Substitutions at the interface between a nanobody and a yippee-like protein

The starting design is a 118-residue nanobody that sits with all three complementarity-determining regions (CDRs) against strands and adjoining loops of its target, Protein yippee-like from Clonostachys. All structures and effects described here are computed by structure prediction, and none is confirmed by experiment.

Target sequence: MQIQVPPAVDQQAKVYDCKTCEVPLALERSRIARHNKYQGRDGPAFLFRETSNIHASPPFEMEMTTGRHTVRNISCAKCDALVGWMYVNAPRASEQYKVGNYMLEKELLCEGVEGQHEADSPL

Starting design: QVQLVESGGGLVQAGGSLRLSCAASRSSSGFYKMGWYRQAPGKQRELVADIYWSGRAKYADSVKGRFTIARDNAKNTAYLQMNSLKPEDTAVYYCNADIGLPGGGNLWGQGTQVTVSS

This is the structural model for those sequences.
């Protein structure tokens, strides 16, 4: 349980972008279970309630440290760089809070500020 | 335990075509990326083509315009259509698949020989 969320970084404005092409993928304010330390293939990972600009693979089962899960790979919709996975099913009640949520690996992201992307570029 | 099995190699005259296939040994979904590498005797293995689950493809400069990669996600199968073959395309062609995250890795096929005669 967090005692306090410090305001030293503007948490409302922080965005996690695709490291490869800088398209925005997730907002810091959508990050959940921040006290937990998650690990992916290539280092620490963050759990998010919502994401943007992603493709999801078909679901598949895999064995994780917390048991067998059903997941989907998550890639950047713009460049197809691998960025994380989402949970479709989990083996234990204590893990159910992950279902429907997205895990993105920190080393596959870079930080940006909301509103500084090419959101106003015509397409 | 999933294995990749290549097929479709063989002997072909220069200017001819071959179609390689790569299938998973059992049904498995979610391969993030599949691709083809090749290795000629005495040379390092080199990338030929990659295709993402989305259908986006990338090619080595040496094969652009001549080779086409495709995948059938329902069958977890990748195909390499090789047109306008040259003697320098002679190699063993290996299929590769990147499973993705969180505990993924790369799978490799055992290879299929392609020989292009003048």
């Amino acid at each position: 349980m967090q005692i306090q969320v410090p305001p030293a970084v503007d948490q409302q404005a922080k965005v996690y972008d695709c490291k490869t092409c800088e398209v925005p993928l997730a907002l810091e304010r959508s990050r959940i279970a921040r006290h937990n330390k998650y690990q992916g293939r290539d280092g620490p990972a963050f759990l998010f309630r919502e994401t943007s600009n992603i493709h999801a693979s078909p679901p598949f089962e895999m064995e994780m440290t917390t048991g067998r899960h059903t997941v989907r790979n998550i890639s950047c919709a713009k460049c197809d760089a691998l960025v994380g996975w989402m949970y479709v099913n989990a083996p234990r009640a204590s893990e159910q809070y992950k279902v429907g949520n997205y895990m993105l690996e920190k080393e596959l992201l870079c930080e940006g500020v909301e509103g500084q992307h090419e959101a106003d570029s015509p397409l | 335990q999933v294995q990749l099995v290549e097929s479709g190699g063989g002997l072909v005259q220069a200017g001819g075509s071959l179609r390689l296939s790569c299938a998973a040994s059992r049904s498995s979904s979610g391969f993030y990326k599949m691709g083809w590498y090749r290795q000629a005797p005495g040379k390092q293995r080199e990338l030929v083509a990659d295709i993402y689950w989305s259908g986006r493809a990338k090619y080595a400069d040496s094969v652009k315009g001549r080779f086409t990669i495709a995948r059938d996600n329902a069958k977890n199968t990748a195909y390499l259509q090789m047109n306008s073959l040259k003697p320098e395309d002679t190699a063993v062609y290996y299929c590769n698949a990147d499973i993705g995250l969180p505990g993924g890795g790369n799978l490799w096929g055992q290879g299929t020989q392609v020989t292009v005669s003048s």

Numbering is sequential along each chain, with no antibody scheme, and residues belong to the binder unless assigned to the target. In CDR1, Y32 hydrogen-bonds to the target backbone at D80 and L82. In CDR2, Y52, S54 and R56 gather around target D80, while W53 lies along target residues 56 to 58. CDR3 sets L101 and P102 against a largely nonpolar patch around target W85, and the backbones of G30, I99 and L101 all hydrogen-bond to target N73.

The first variant is W53F+I99L. W53 rests on target A56, S57 and P58, and I99 meets target N73 through its backbone. Computed binding goes up sharply, and both substitutions are carried forward. F53 gives up target P58 but adds target H55, N73 and S75, and neighbouring S54 also reaches target H55. L99 keeps the backbone bond. The smaller ring may seat better, although its share of the gain is not isolated.

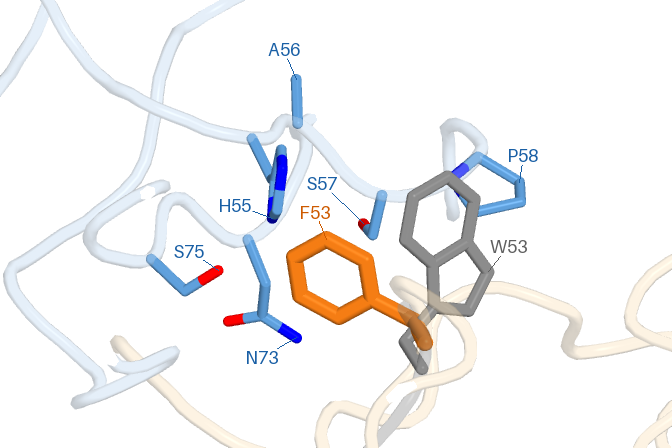
W53F beside target H55, S57, N73 and S75, with the old side chain gray, the new one orange and target residues blue. The close-ups each come from a single predicted structure, whose polar contacts are dashed; a bond that most other predictions lack is treated as absent in the text.

Y32M+L99H+L101D replaces the tyrosine bonded to target D80 and L82 and two leucines whose backbones bond to target N73, with L101 also lying against target L82, G84 and W85. The combination is predicted to be very harmful, and no reliable pose emerges. One plausible cost is burying an aspartate in a nonpolar site beside acidic target E105.

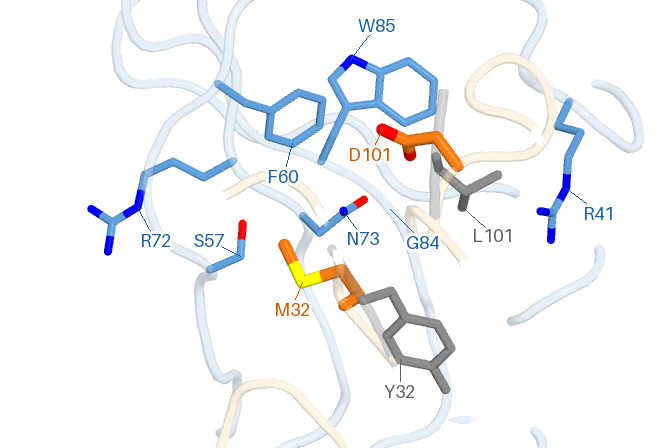
L101D and Y32M, overlaid on the earlier pose, with target R41, N73, G84 and W85.

In S29I+Y52I+L101I, the original serine grazes target P58 and P59, the tyrosine leans on target D80, and the leucine occupies the patch at target W85. Computed binding goes down steeply, leaving the binder's placement uncertain. Isoleucine is as nonpolar as leucine but branches nearer the backbone, so shape may matter at position 101.

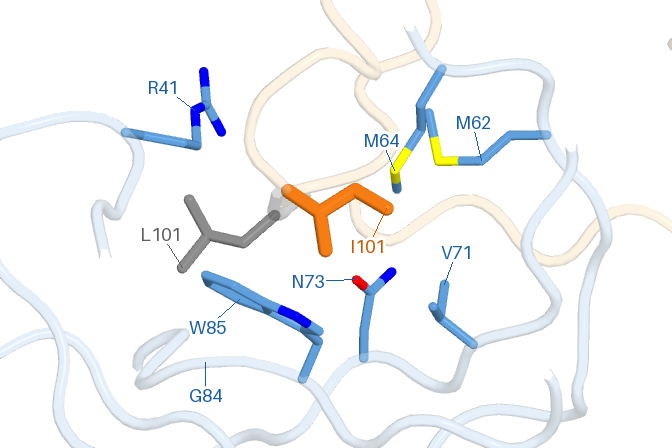
L101I among target M62, V71, N73, G84 and W85.

R56T+G100L+G103I removes an arginine that forms a salt bridge with target D80 and a hydrogen bond to the backbone of target K78. G100 lightly contacts target R41, N73 and L82, and G103 brushes target M62. This variant is predicted to be strongly harmful and has no dependable pose. Lost charge pairing and a more crowded CDR3 are both possible causes.

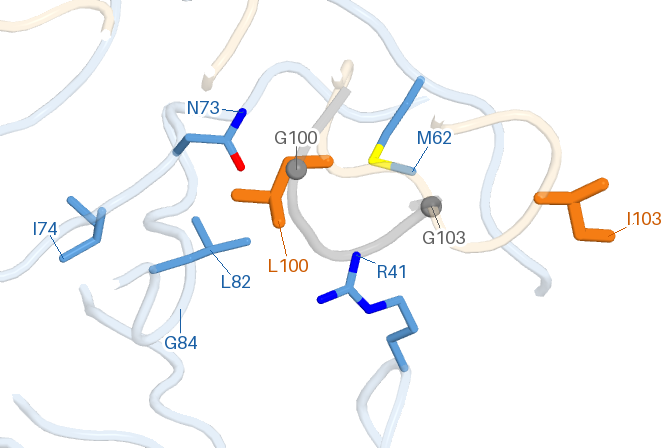
G100L and G103I, overlaid on the earlier pose, with target R41, M62, N73 and L82.

S29F+F53T+L101I alters the serine near target P58, the ring spanning target H55 to S57, and the leucine against target W85. Computed binding goes far down, and the new contacts cannot be assigned. Threonine probably covers too little of the ring's site, and L101I again comes under suspicion.

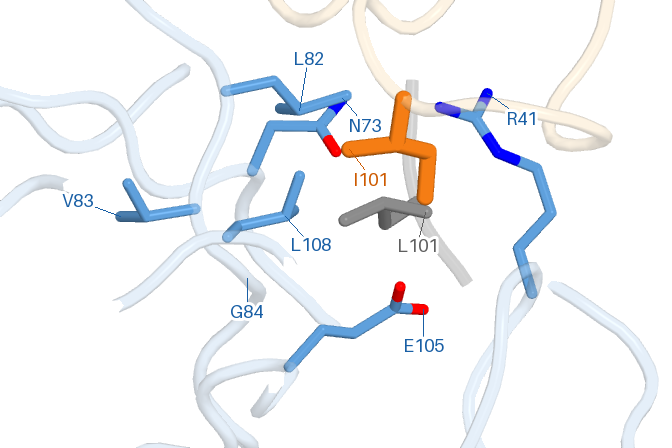
L101I, overlaid on the earlier pose, with target N73, L82, G84 and E105.

Y32H+Y52D exchanges two tyrosines that meet target D80, the first through a hydrogen bond to its backbone and the second by packing. The pair is predicted to be very harmful. No trustworthy complex results, but aspartate would be expected to repel target D80, and histidine may be too short to reproduce the bonds of Y32.

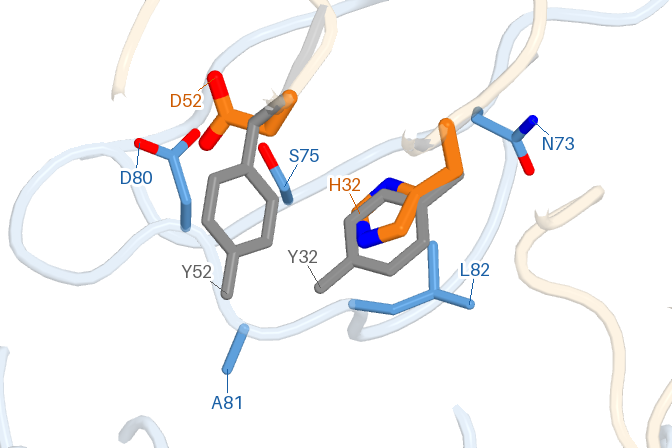
Y32H and Y52D, overlaid on the earlier pose, with target D80, A81 and L82.

F53W+G103F restores tryptophan where phenylalanine contacts target H55 to S57, N73 and S75, and enlarges the glycine near target M62. Computed binding goes down relative to the best design so far. F103 settles on target M62 and M64, and P102 gains a backbone bond to target R41. However, W53 trades target N73 and S75 for P58, and S54 leaves target H55. This mirrors the first variant and suggests that the smaller ring fits better.

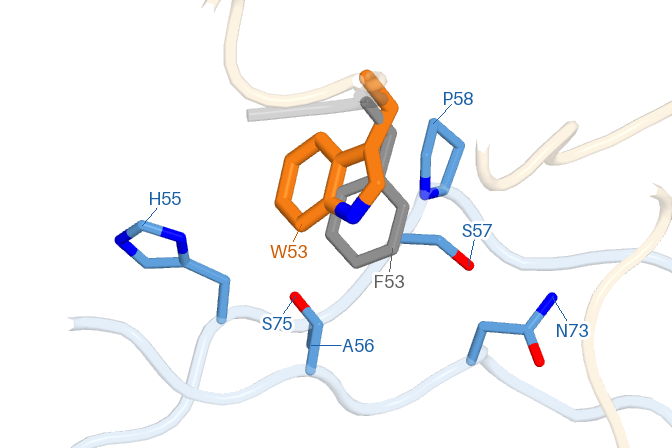
F53W with target H55, S57, P58, N73 and S75.

S29R+G30R+Y52S changes the serine skimming target P58 and P59, the glycine whose backbone bonds to target N73, and the tyrosine on target D80. Computed binding goes down heavily, with no settled pose. Adjacent arginines may crowd CDR1 where its backbone approaches the target, while serine offers target D80 little packing surface.

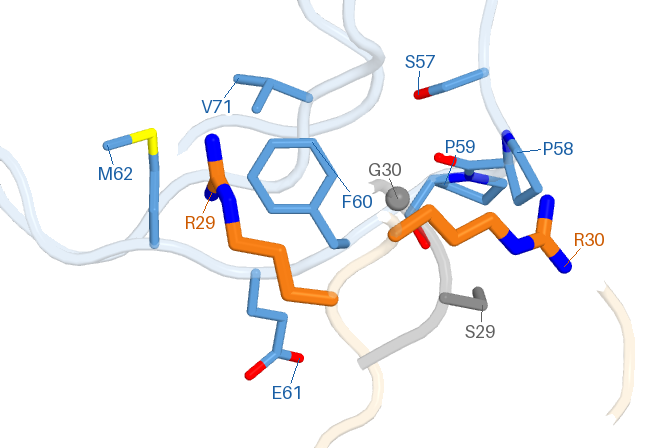
G30R and S29R, overlaid on the earlier pose, with target S57, P58, P59 and F60.

Y32P+L101I replaces two residues that both lie against target L82. It is predicted to be severely harmful, and the binder cannot be placed with confidence. Proline lacks the tyrosine hydroxyl and restricts the backbone, which could suffice as an explanation, so the cost of L101I itself remains unresolved.

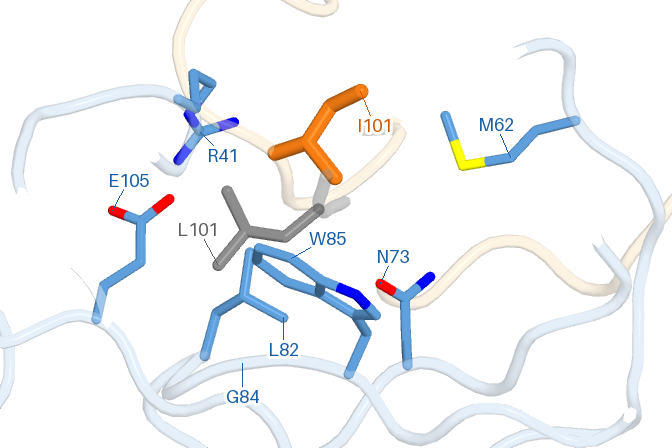
L101I, overlaid on the earlier pose, with target R41, L82, G84 and W85.

Y32L+Y52K puts a nonpolar and a basic residue in place of the tyrosines around target D80. Computed binding goes down by a wide margin, and the geometry is unreliable. Since lysine could in principle complement the aspartate, losing the ring and hydrogen bonds of Y32 seems the likelier cause.

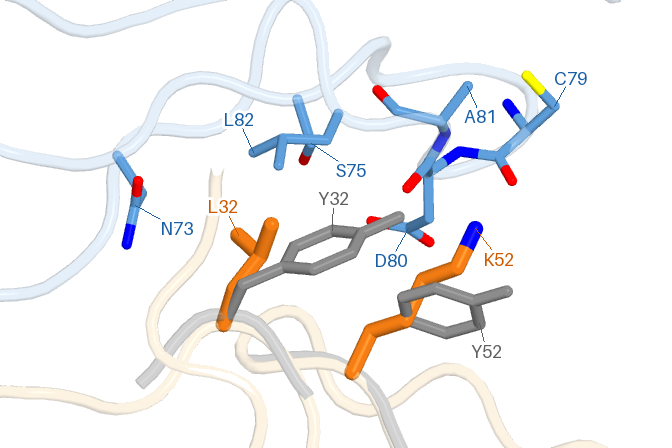
Y32L and Y52K, overlaid on the earlier pose, with target C79, D80 and L82.

S54T+G103L modifies a serine that touches target H55 and hydrogen-bonds to target D80, along with the glycine at the edge of target M62. The pair is predicted to be helpful and joins the best design so far. T54 keeps both interactions and also packs against target D80, while L103 rests on target M62. P102 regains its backbone bond to target R41, though F53 loses contact with target N73. The gain probably comes from adding nonpolar surface while preserving the hydroxyl.

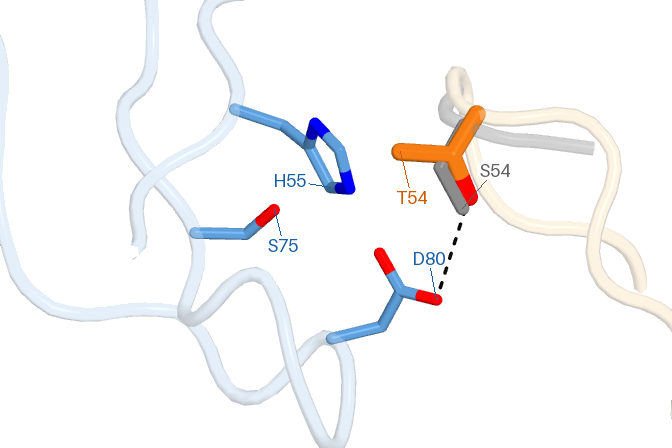
S54T with target H55, S75 and D80.

Y32E+G100M+G104A changes the tyrosine bonded to target D80 and L82 and two glycines in slight contact with target R41. Computed binding goes down greatly, and no pose is well supported. Glutamate would bring negative charge toward target D80, and side chains at the glycine positions may distort CDR3.

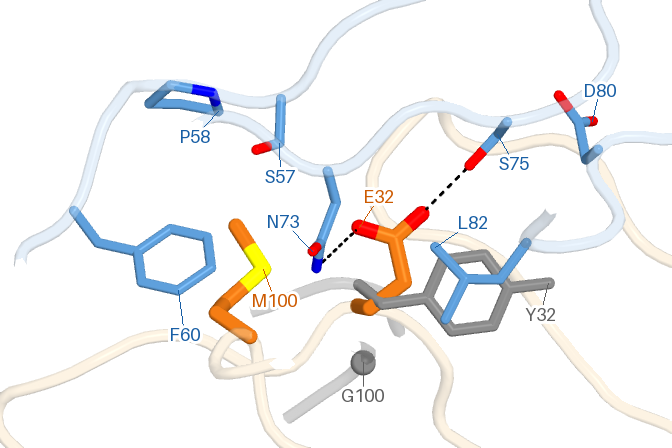
Y32E and G100M with target F60, N73, D80 and L82.

S29N+G30R+R56P affects a serine now just reaching target F60, the glycine bonded to target N73, and the arginine paired with target D80. The set is predicted to be highly harmful, and its contacts are indeterminate. Proline cannot supply the salt bridge and may bend CDR2, while arginine may again be too bulky at position 30.

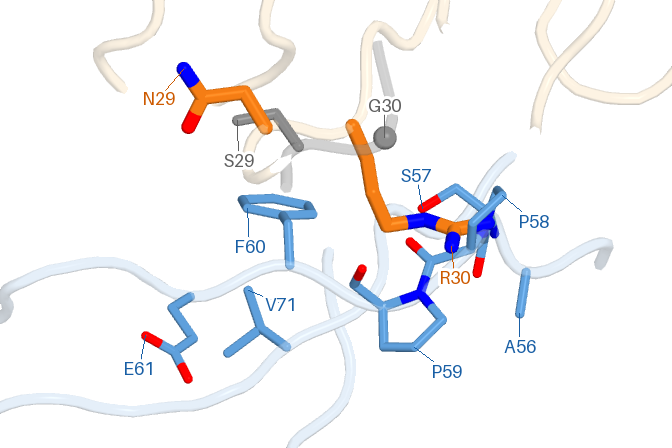
G30R and S29N, overlaid on the earlier pose, with target S57, P58, P59 and F60.

G30S+F53N makes a smaller change to the glycine bonded to target N73 and replaces the ring on target H55 to S57 and S75. Computed binding goes down sharply. S30 contacts target F60 but lacks the backbone bond, and N53 only skims target H55 and S57. These losses apparently outweigh a salt bridge regained between D98 and target R41.

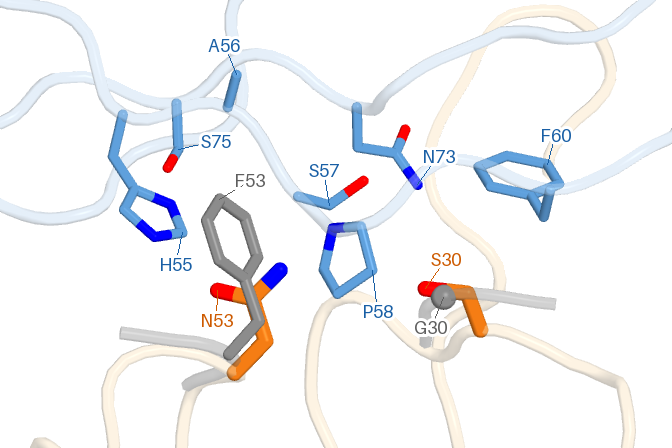
F53N and G30S with target H55, S57, F60 and N73.

Y52F+D98Y removes the hydroxyl from the ring on target D80 and replaces an aspartate that has no persistent contact in the best design so far. The pair is predicted to be harmless, with computed binding essentially unchanged, and is not retained. F52 still leans on target D80, suggesting that the hydroxyl is dispensable. Y98 hydrogen-bonds to target R41 and packs against target R41 and L82, yet these added contacts bring no net gain.

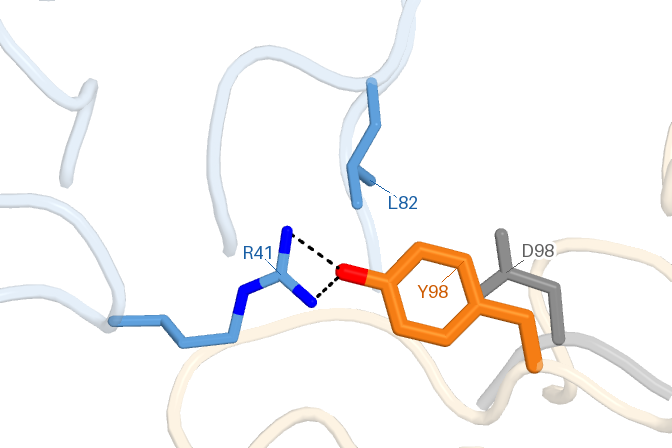
D98Y with target R41 and L82.

S28I+F53H+L103D changes a serine bordering target P59 and F60, the ring on target H55 to S57 and S75, and the leucine on target M62. Computed binding stays about level, and the best design so far stands. H53 preserves most of the packing and hydrogen-bonds to target S75, so a polar ring seems acceptable here. I28 has no lasting contact, and D103 only grazes target M62 to M64. T54 loses its hold on target D80, perhaps offset by D98 pairing with target R41.

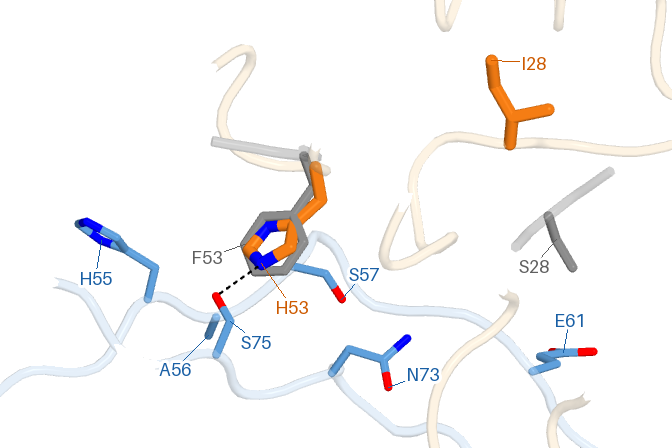
F53H and S28I with target H55, S57, E61 and S75.

Y32F+G100K strips the hydroxyl from the tyrosine bonded to the target backbone at D80 and L82, and replaces the glycine near target R41, N73 and L82. It is predicted to be very harmful, with no credible pose. The missing hydroxyl may matter, but so may a long, positive side chain close to target R41.

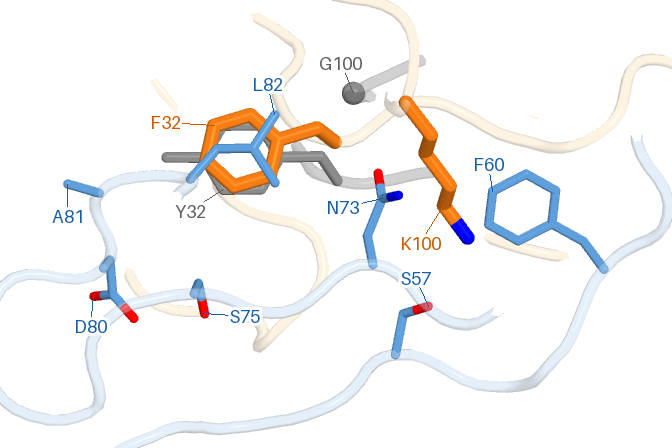
Y32F and G100K with target N73, S75, D80 and L82.

Y52R+D98Y+G105I replaces the tyrosine on target D80 and two CDR3 residues without stable target contacts. Computed binding goes up, and all three substitutions are kept. R52 packs against target D80, Y98 hydrogen-bonds to target R41 and rests on target L82, and I105 makes no steady contact. Elsewhere G30 gains a bond to target S57, F31 meets target F60 and R56 bonds to the backbone of target C79, while L101 leaves target R41. Because D98Y brings no gain alongside Y52F, positive charge near target D80 is a reasonable explanation, although an indirect effect of I105 cannot be excluded.

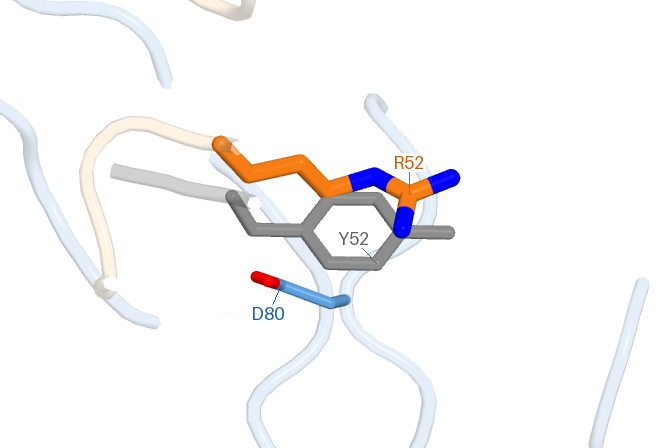
Y52R with target D80.

This variant is the best overall and carries Y52R+W53F+S54T+D98Y+I99L+G103L+G105I. Its interface is confidently predicted, and its computed binding is far above that of the starting design.

Final design: QVQLVESGGGLVQAGGSLRLSCAASRSSSGFYKMGWYRQAPGKQRELVADIRFTGRAKYADSVKGRFTIARDNAKNTAYLQMNSLKPEDTAVYYCNAYLGLPLGINLWGQGTQVTVSS

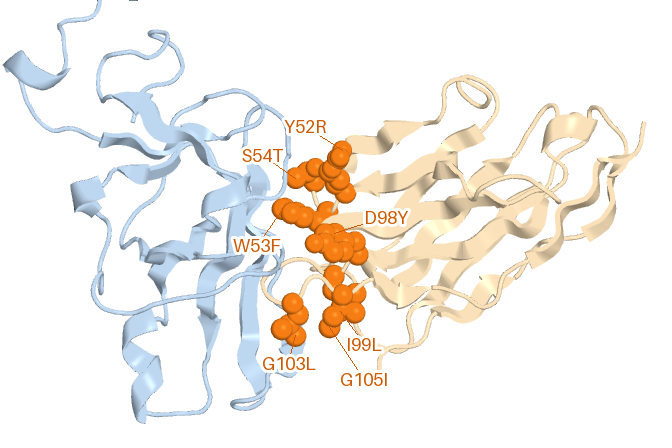
The final complex, with the target pale blue, the binder pale orange and side chains that differ from the start as orange spheres.

The predictions favor a binder that keeps tyrosine at 32 to bond with the target backbone at D80 and L82, leucine at 101 beside P102 on the patch around target W85, and backbone bonds to target N73 from positions 30, 99 and 101. Glycine appears to suit positions 30 and 100. Every variant that alters G30, Y32, R56, G100 or L101 shows a large fall in computed binding, although substitutions always come in groups, so individual roles remain inferences.

Around target D80, the predictions favor arginine at 52 and 56 and a small hydroxyl-bearing side chain, threonine, at 54. Position 53 is best served by a single aromatic ring, with phenylalanine retained and histidine apparently tolerated. Tyrosine at 98 and leucine at 103 add contacts but seem less essential. The changes to avoid are acidic residues facing target D80 or the patch at target W85, isoleucine at 101, bulk at 30 or 100, and either tryptophan or a small polar side chain at 53.